# Mutating a minibinder against a YbgC/FadM family thioesterase

The target was a YbgC/FadM family acyl-CoA thioesterase from Sphingomonadaceae. Its site comprised an exposed β-strand, a neighboring helix and the surrounding loops.

Target sequence: MTDLSKPYRGGLVGKTHQFALTVYFEDTDTAQIVYYANYLKFMDRARTDMLQCVGIDHAAVHIEGGGAYAVAEVNIRYLRSAHVGDDLLVLTELREVRAASIRVHQRVMRGAEKLAEAEVTAAFLTPQGRPQRQPRDWMDTFNSLVVQEG

Starting binder, 66 residues: SDDDDDDDDEPSEGSITVHVPIDLETLEVRVYVQRNYGEDGLSPITWEDILDIARFVFRHFEQLNQ

Predicted complex (target, then binder):
Amino acid sequence: MTDLSKPYRGGLVGKTHQFALTVYFEDTDTAQIVYYANYLKFMDRARTDMLQCVGIDHAAVHIEGGGAYAVAEVNIRYLRSAHVGDDLLVLTELREVRAASIRVHQRVMRGAEKLAEAEVTAAFLTPQGRPQRQPRDWMDTFNSLVVQEG
Amino acid sequence: SDDDDDDDDEPSEGSITVHVPIDLETLEVRVYVQRNYGEDGLSPITWEDILDIARFVFRHFEQLNQ
Repeated sequence: MTDLSKPYRGGLVGKTHQFALTVYFEDTDTAQIVYYANYLKFMDRARTDMLQCVGIDHAAVHIEGGGAYAVAEVNIRYLRSAHVGDDLLVLTELREVRAASIRVHQRVMRGAEKLAEAEVTAAFLTPQGRPQRQPRDWMDTFNSLVVQEG
Repeated sequence: SDDDDDDDDEPSEGSITVHVPIDLETLEVRVYVQRNYGEDGLSPITWEDILDIARFVFRHFEQLNQ
């Protein structure tokens, strides 16, 4: 049974994180089509949820002055429009883990239809904005989830 | 090639690719946009769209550099 008093969380199916959402009017222009930038917002929420799902308390580290992730590169390909009322599923897979960054592959799906696809590189930065090594336990977790594109 | 009647069998899907690299040392943001087939299934991408994408991608650094 779903506990409606708790916020929605996505989850892992195998090594693929899944995050569902519905398009609301606020996501769309006057023609009820999702703004291009908002696909990135959906993907960003999915990545945050993935960290929570694997037990990484990113917010606590940031509050304690340990740093934060920032997107250093996006390559996104838009294929089809999304409309108000669409139910979307954001799929996220780890592709590469480096000392100070991760690269993920993300898709925005409407059923079996792919609406957008992206490669996103997130760098782990000091509070001063310089790359720093990710915590080892996080890197071990990420490495266990890497899926090579094949 | 003979194009008069065979185009109906070809995929007609268009795409738009946007690539936003950020140089972590200089914080320079570059935006590259490529359109394939422009009109199929997608609205034309506007300068406002490109600006919104760039601002969203770059906003993470503004919080870390204050």

All structures and binding effects described here, however believable, were computed and not measured.

In the starting model, the binder's first strand paired with the target strand through backbone hydrogen bonds to Ala72, Val74, Ile76 and Tyr78. The binder's helix lay across target Tyr36, Ala37, Leu40, Lys41 and Asp44 and reached Leu125, while a binder loop met target residues 78 to 81. At each step, a script mutated the working design, the best binder so far, and the variant was compared with it.

## The paired strand and the helix end

Step 1 combined V18L and L64V. Binder Val18 bonded to the backbone of target Ile76 and packed on Tyr78, while Leu64, on the binder helix, rested on target Leu125. The variant ranked worse. Leu18 kept the same contacts, but Val64 only grazed target residues 127 to 129. The shorter side chain may have cost useful packing, although the two mutations were not separated.

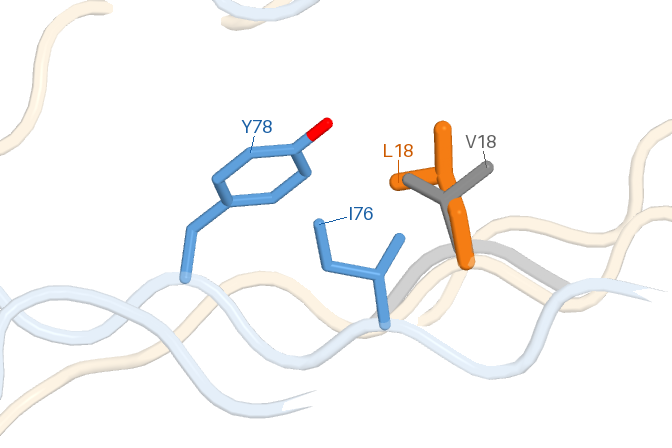
V18L beside target Ile76 and Tyr78, with the old side chain in gray, the new one in orange and target residues in blue. The close-ups each come from a single predicted structure, whose polar contacts are dashed; only those that persist from model to model count as bonds in the text.

Step 2 introduced H19N and S43K. On the binder strand, His19 hydrogen-bonded to target Glu73 and packed on Glu73 and Asn75; in the loop, the Ser43 backbone bonded to target Tyr36. Computed binding went up, and this became the working design. Asn19 still bonded to Glu73 and added a bond to the Val74 backbone, while Lys43 packed on Tyr36 and Leu79 and bonded to the Leu79 backbone. Either could explain the gain. Binder Asp9 also formed salt bridges with target Arg77 and Lys114, though close to the like-charged Glu117.

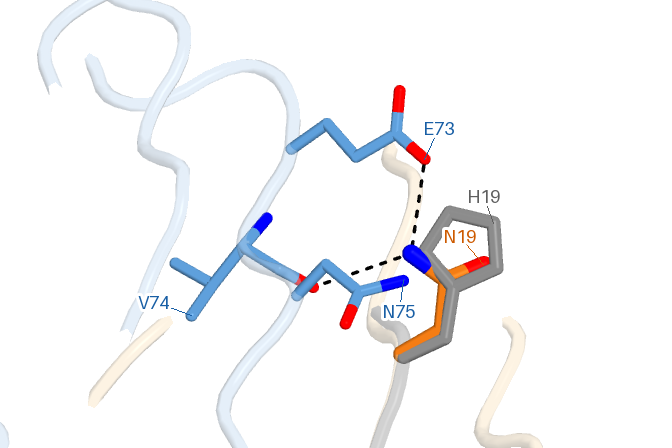
H19N beside target Glu73, Val74 and Asn75.

Step 3 made I22L, where binder Ile22 both packed on target Ala72 and bonded to its backbone. Predicted binding was greatly reduced, and no reliable pose emerged. Isoleucine branches at its β-carbon and favors strands, so leucine may have supported this end of the pairing less well.

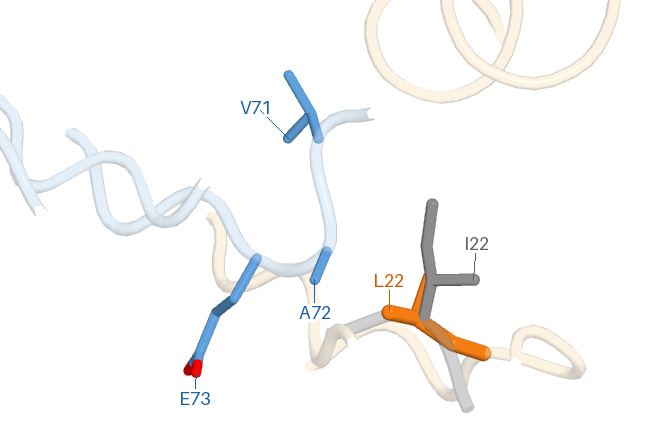
L22 of the I22L variant, overlaid on the earlier pose beside target Val71, Ala72 and Glu73.

Step 4 tested L64M, binder Leu64 having no consistent target contact in the working design. The ranking hardly moved, and leucine was retained. Met64 reached target Leu125 and Gly129, but packing at this edge apparently added little.

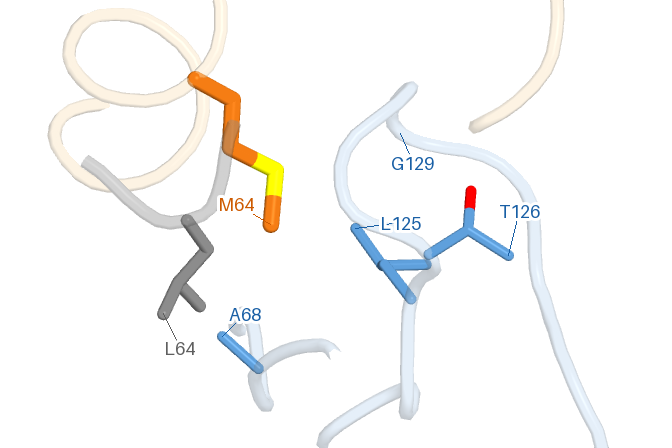
L64M near target Leu125 and Gly129, with the old binder overlaid on the new pose.

## Packing along the target strand and helix

Step 5 applied L24F to binder Leu24, a loop residue resting on target Ala72. The modelled interface deteriorated. Phe24 touched target Ala70 and Leu125 as well as Ala72, and the Asp9 salt bridges disappeared. The rigid ring may have fitted poorly despite its reach, but the contacts gave no clear explanation.

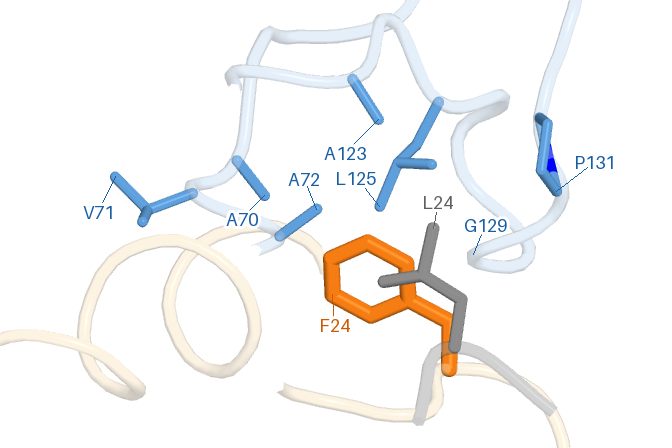
L24F among target Ala70, Ala72 and Leu125.

Step 6 paired S15I with F56Y. Binder Ser15 brushed target residues 77 to 79 from the strand, and Phe56 packed from the helix on target Leu40, Lys41 and Asp44. The variant ranked far worse and could not be placed with confidence. A partly buried hydroxyl at position 56 might have been costly, though added bulk at 15 could also have been responsible.

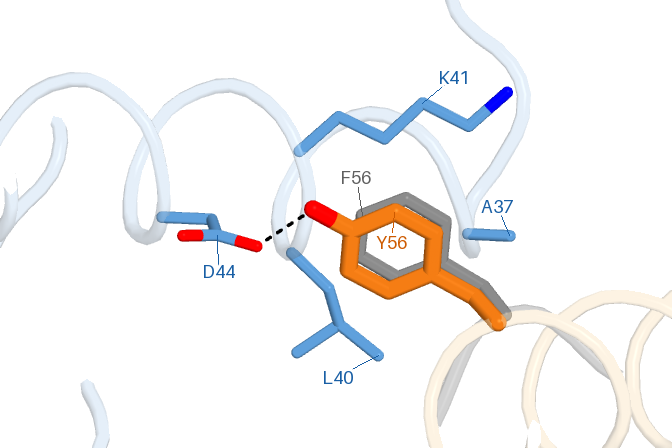
F56Y beside target Ala37, Leu40, Lys41 and Asp44.

Step 7 brought V18F and N19S into the binder strand. Val18 paired with target Ile76, and Asn19 bonded to target Glu73 and the Val74 backbone. Computed binding went down. Phe18 kept the pairing and the packing on Tyr78, whereas Ser19 exchanged the asparagine's bonds for one to Asn75. Serine may have been too short to replace them, although the larger ring at 18 could have contributed.

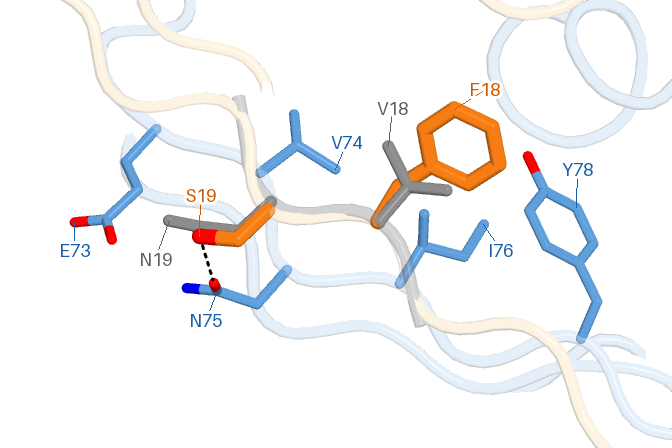
V18F and N19S along target residues 73 to 76 and Tyr78.

Step 8 made V57F in the binder helix, where Val57 packed on target Val74. Predicted binding was essentially unchanged, so valine stayed. Phe57 covered target Leu40, Val71 and Val74, but binder Ile53 lost Tyr36 and Phe61 lost Leu125. The larger side chain seemed to redistribute packing without a net gain.

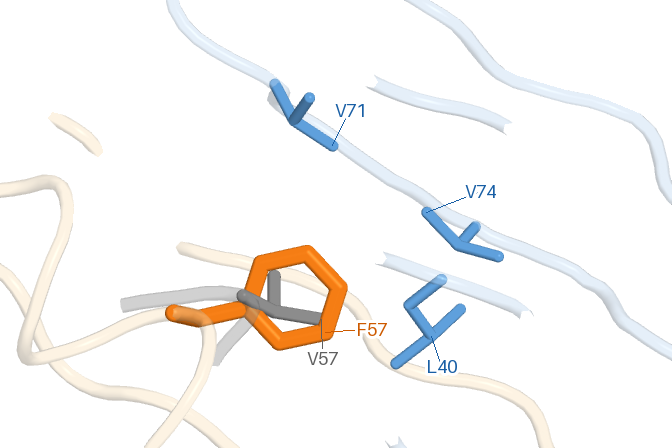
V57F facing target Leu40, Val71 and Val74.

## The binder loops

Step 9 tested E10A in the binder's acidic N-terminal stretch, where Glu10 held no steady target contact. The variant ranked about the same and was not adopted. Ala10 had no lasting contact either. Binder Glu13 gained a salt bridge to target Arg80 as Asp9 lost its own, suggesting that these pairings were interchangeable or weak.

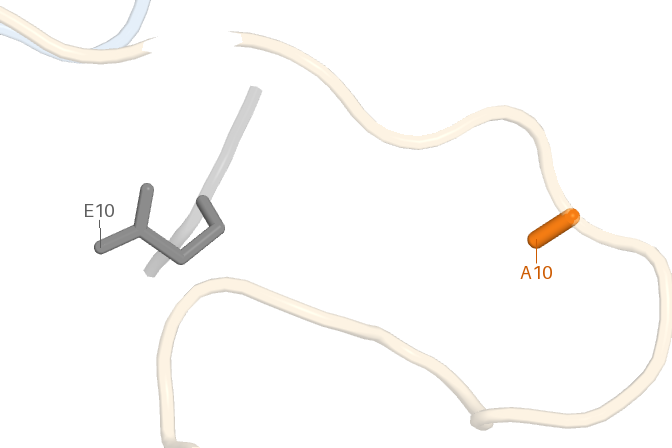
E10A, with the old binder overlaid on the new pose and no target residue near enough to draw.

Step 10 introduced D40S at binder Asp40, another loop residue without a stable target partner. The modelled interface improved, and the mutation was carried forward. Ser40 only skimmed target Leu79, while binder Leu42 gained packing on Tyr78 and the Asp9 salt bridges were lost. A small, uncharged residue may have let the loop settle more favorably, but the contacts alone did not establish this.

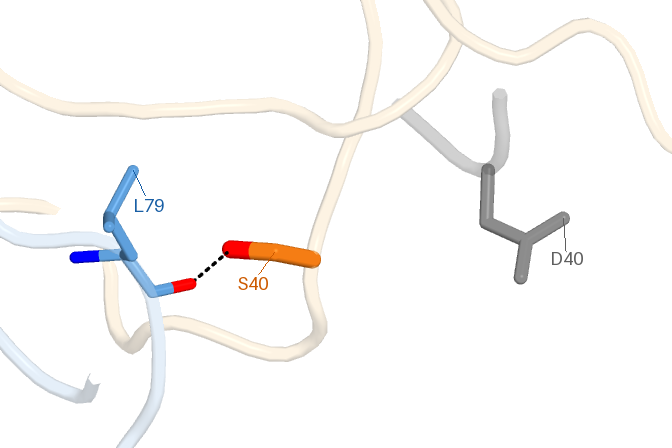
D40S near target Leu79, with the old binder overlaid on the new pose.

## The central strand and the helix face

Step 11 combined V20A and F56V. Binder Val20 paired with the backbone of target Val74, and Phe56 spanned target Leu40, Lys41 and Asp44. Computed binding fell sharply. Ala20 kept the backbone bond, but Val56 touched only Lys41; binder Asn19 also lost its bond to Val74, and Ile53 its packing on Tyr36. Shrinking both side chains probably left the interface underpacked.

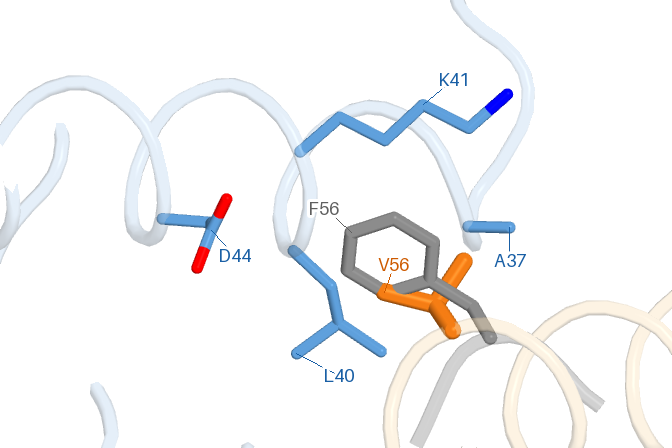
F56V opposite target Ala37, Leu40, Lys41 and Asp44.

Step 12 made R30K and V57T. Arg30, on the binder's second strand, had no regular target contact, while Val57 packed on target Val71 and Val74. Predicted binding stayed about level, and neither mutation was kept. Lys30 remained out of steady contact, and Thr57 touched the same valines, probably because threonine resembles valine in shape.

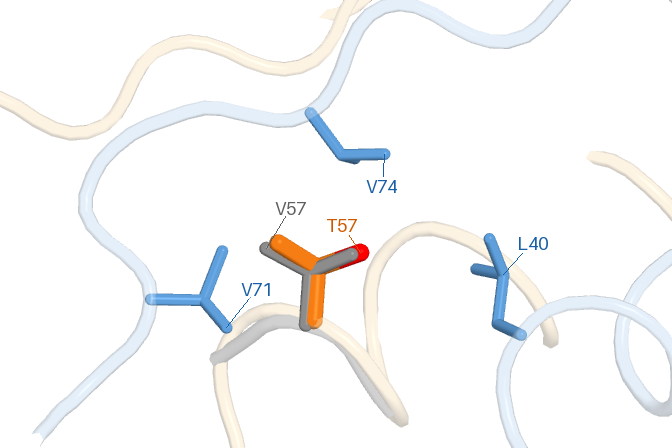
V57T beside target Leu40, Val71 and Val74.

Step 13 joined V20G with F61P. Binder Val20 bonded to target Val74, and Phe61 packed from the helix on target Ala70 and Leu125. The variant ranked much worse, with no dependable pose. Glycine tends to destabilize strands and proline disrupts helices, so either could have undermined the binder's fold.

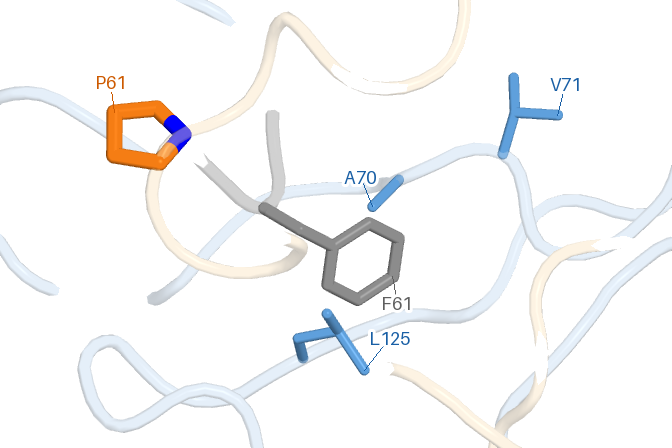
F61P near target Ala70, Val71 and Leu125.

Step 14 changed neighboring binder residues with N19S and V20H. Asn19 bonded to target Glu73 and Val74, and Val20 also paired with Val74. Predicted binding was strongly reduced, and the binder's position became uncertain. The drop exceeded that in step 7, which also contained N19S, hinting that a larger, polar residue suited position 20 poorly.

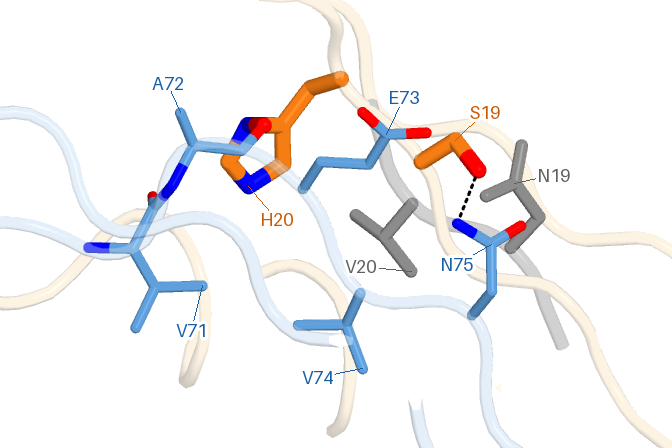
N19S and V20H along target residues 71 to 75.

Step 15 introduced I16V and D49W. Binder Ile16 packed on target Tyr36 and Tyr78 and bonded to the Tyr78 backbone, while Asp49, on the helix, lay against Tyr36. The modelled interface deteriorated markedly. Val16 kept the backbone bond but no longer packed on either tyrosine, and Trp49 spread over target Asp29, Tyr35 and Tyr36. Lost packing at 16, excess bulk at 49, or both could have been the cause.

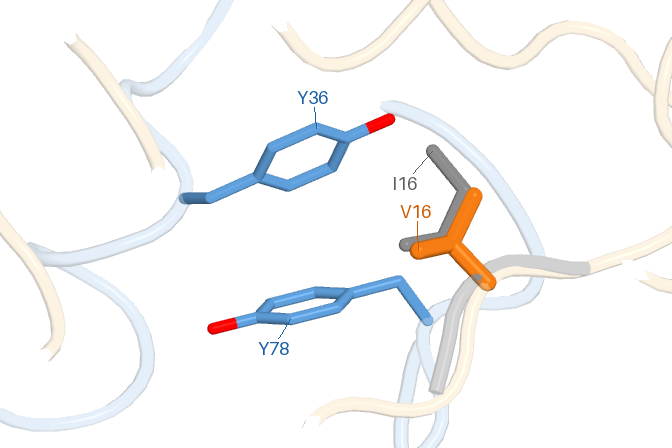
I16V beside target Tyr36 and Tyr78.

Step 16 combined V20W, at the binder residue paired with target Val74, and L24N, where leucine packed on target Ala72. Computed binding dropped steeply, and no trustworthy pose was found. Tryptophan may have crowded the strand, while asparagine put a polar amide where a nonpolar contact had been.

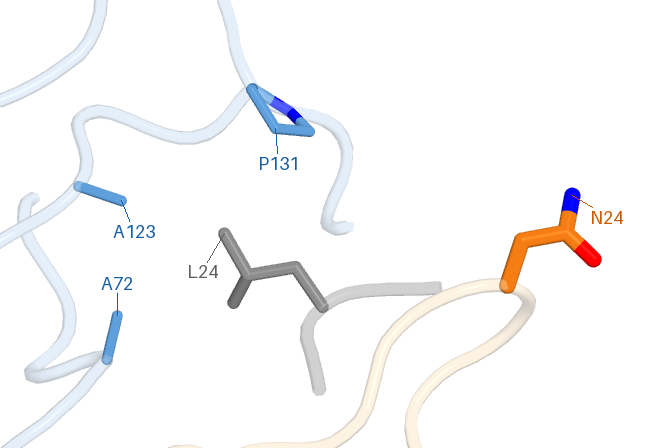
L24N near target Ala72, Ala123 and Pro131, with the variant overlaid on the earlier pose.

## The rim of the interface

Step 17 made S40N and H60Y. Binder Ser40 lightly touched target Leu79, and His60, on the helix, packed on target Ala70 and bonded to the Tyr69 backbone. This pair ranked worse. Tyr60 packed on target Ala68, Ala70 and Leu125 but lacked the hydrogen bond. Asn40 held no steady contact, and binder Leu42 lost its packing on target residues 78 to 80. Either loss might have outweighed the new contacts.

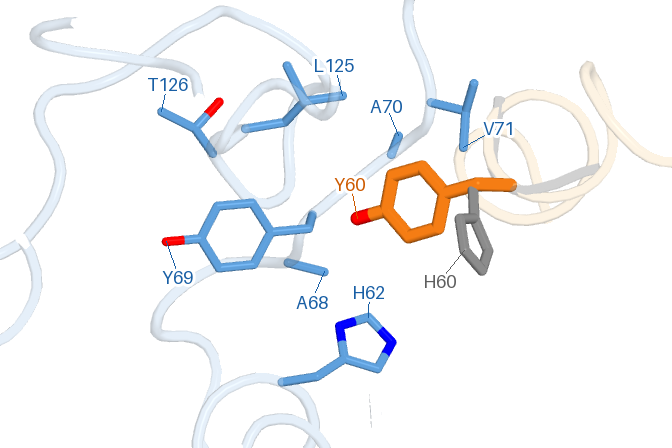
H60Y among target Ala68, Tyr69, Ala70 and Leu125.

Step 18 paired T17W with P44I. Thr17, on the binder strand, grazed target residues 75 to 77, and Pro44, in the loop, just reached target Tyr36. Predicted binding was greatly reduced. Trp17 packed on target Arg77, and Ile44 made no consistent contact. Farther away, binder Arg59 lost its salt bridge to target Asp44, and His60 its bond to Tyr69. Removing proline may have loosened the loop and shifted the helix, though the tryptophan's share was unknown.

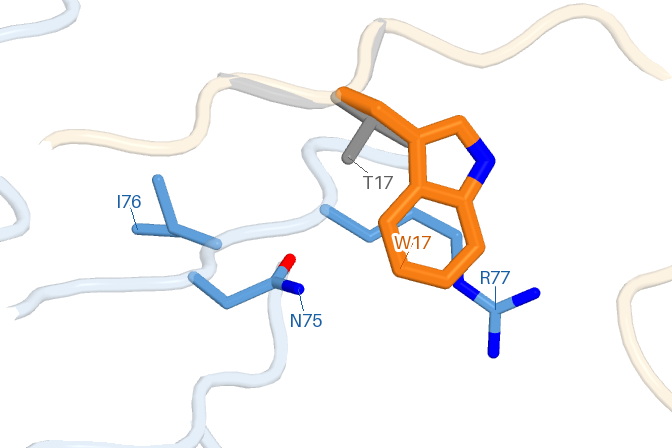
T17W beside target Asn75, Ile76 and Arg77.

## What the target wants from a binder

The best design was that of step 10, carrying H19N, D40S and S43K. It ranked better than the start and had a confidently predicted interface, in which Lys43 now formed a salt bridge with target Asp29 and packed on Ile33.

Final sequence: SDDDDDDDDEPSEGSITVNVPIDLETLEVRVYVQRNYGESGLKPITWEDILDIARFVFRHFEQLNQ

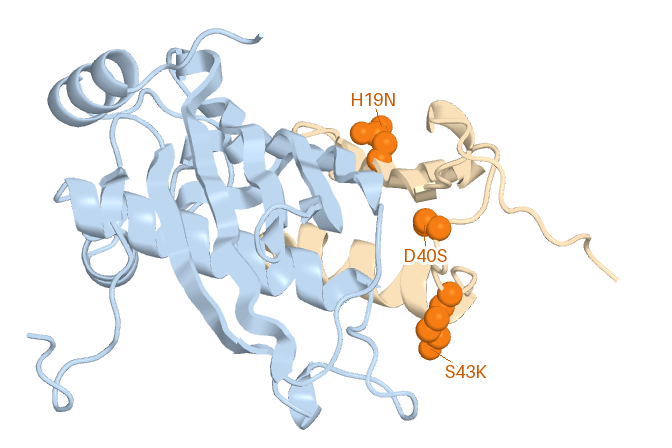
The final complex, with the target in pale blue, the binder in pale orange and side chains that differ from the start as orange spheres.

The predictions favored a binder strand paired with target Ala72 to Tyr78 and carrying β-branched, nonpolar residues at 16, 18, 20 and 22. The clearest case was Ile22, where even leucine ranked far worse. Every replacement of Val20 also ranked far worse, though always alongside another mutation. Asn19, hydrogen-bonding to target Glu73 and Val74, was favored jointly with Lys43.

On the binder helix, the models favored keeping Ile53 and Phe56 against the target helix and Phe61 over Ala70 and Leu125, with Arg59 and His60 supplying polar contacts to target Asp44 and Tyr69. Position 57 tolerated varied side chains, and position 64 accepted methionine. In the loops, the preferred residues were leucine at 24 and a small, neutral serine at 40, with Leu42 resting on target residues 78 to 80.

The predictions argued against shrinking central nonpolar residues, placing glycine in the strand or proline in the helix, and relying on salt bridges from the acidic tail. They also gave no support to adding aromatic bulk for its own sake: larger rings often touched more of the target, but no variant containing one ranked better.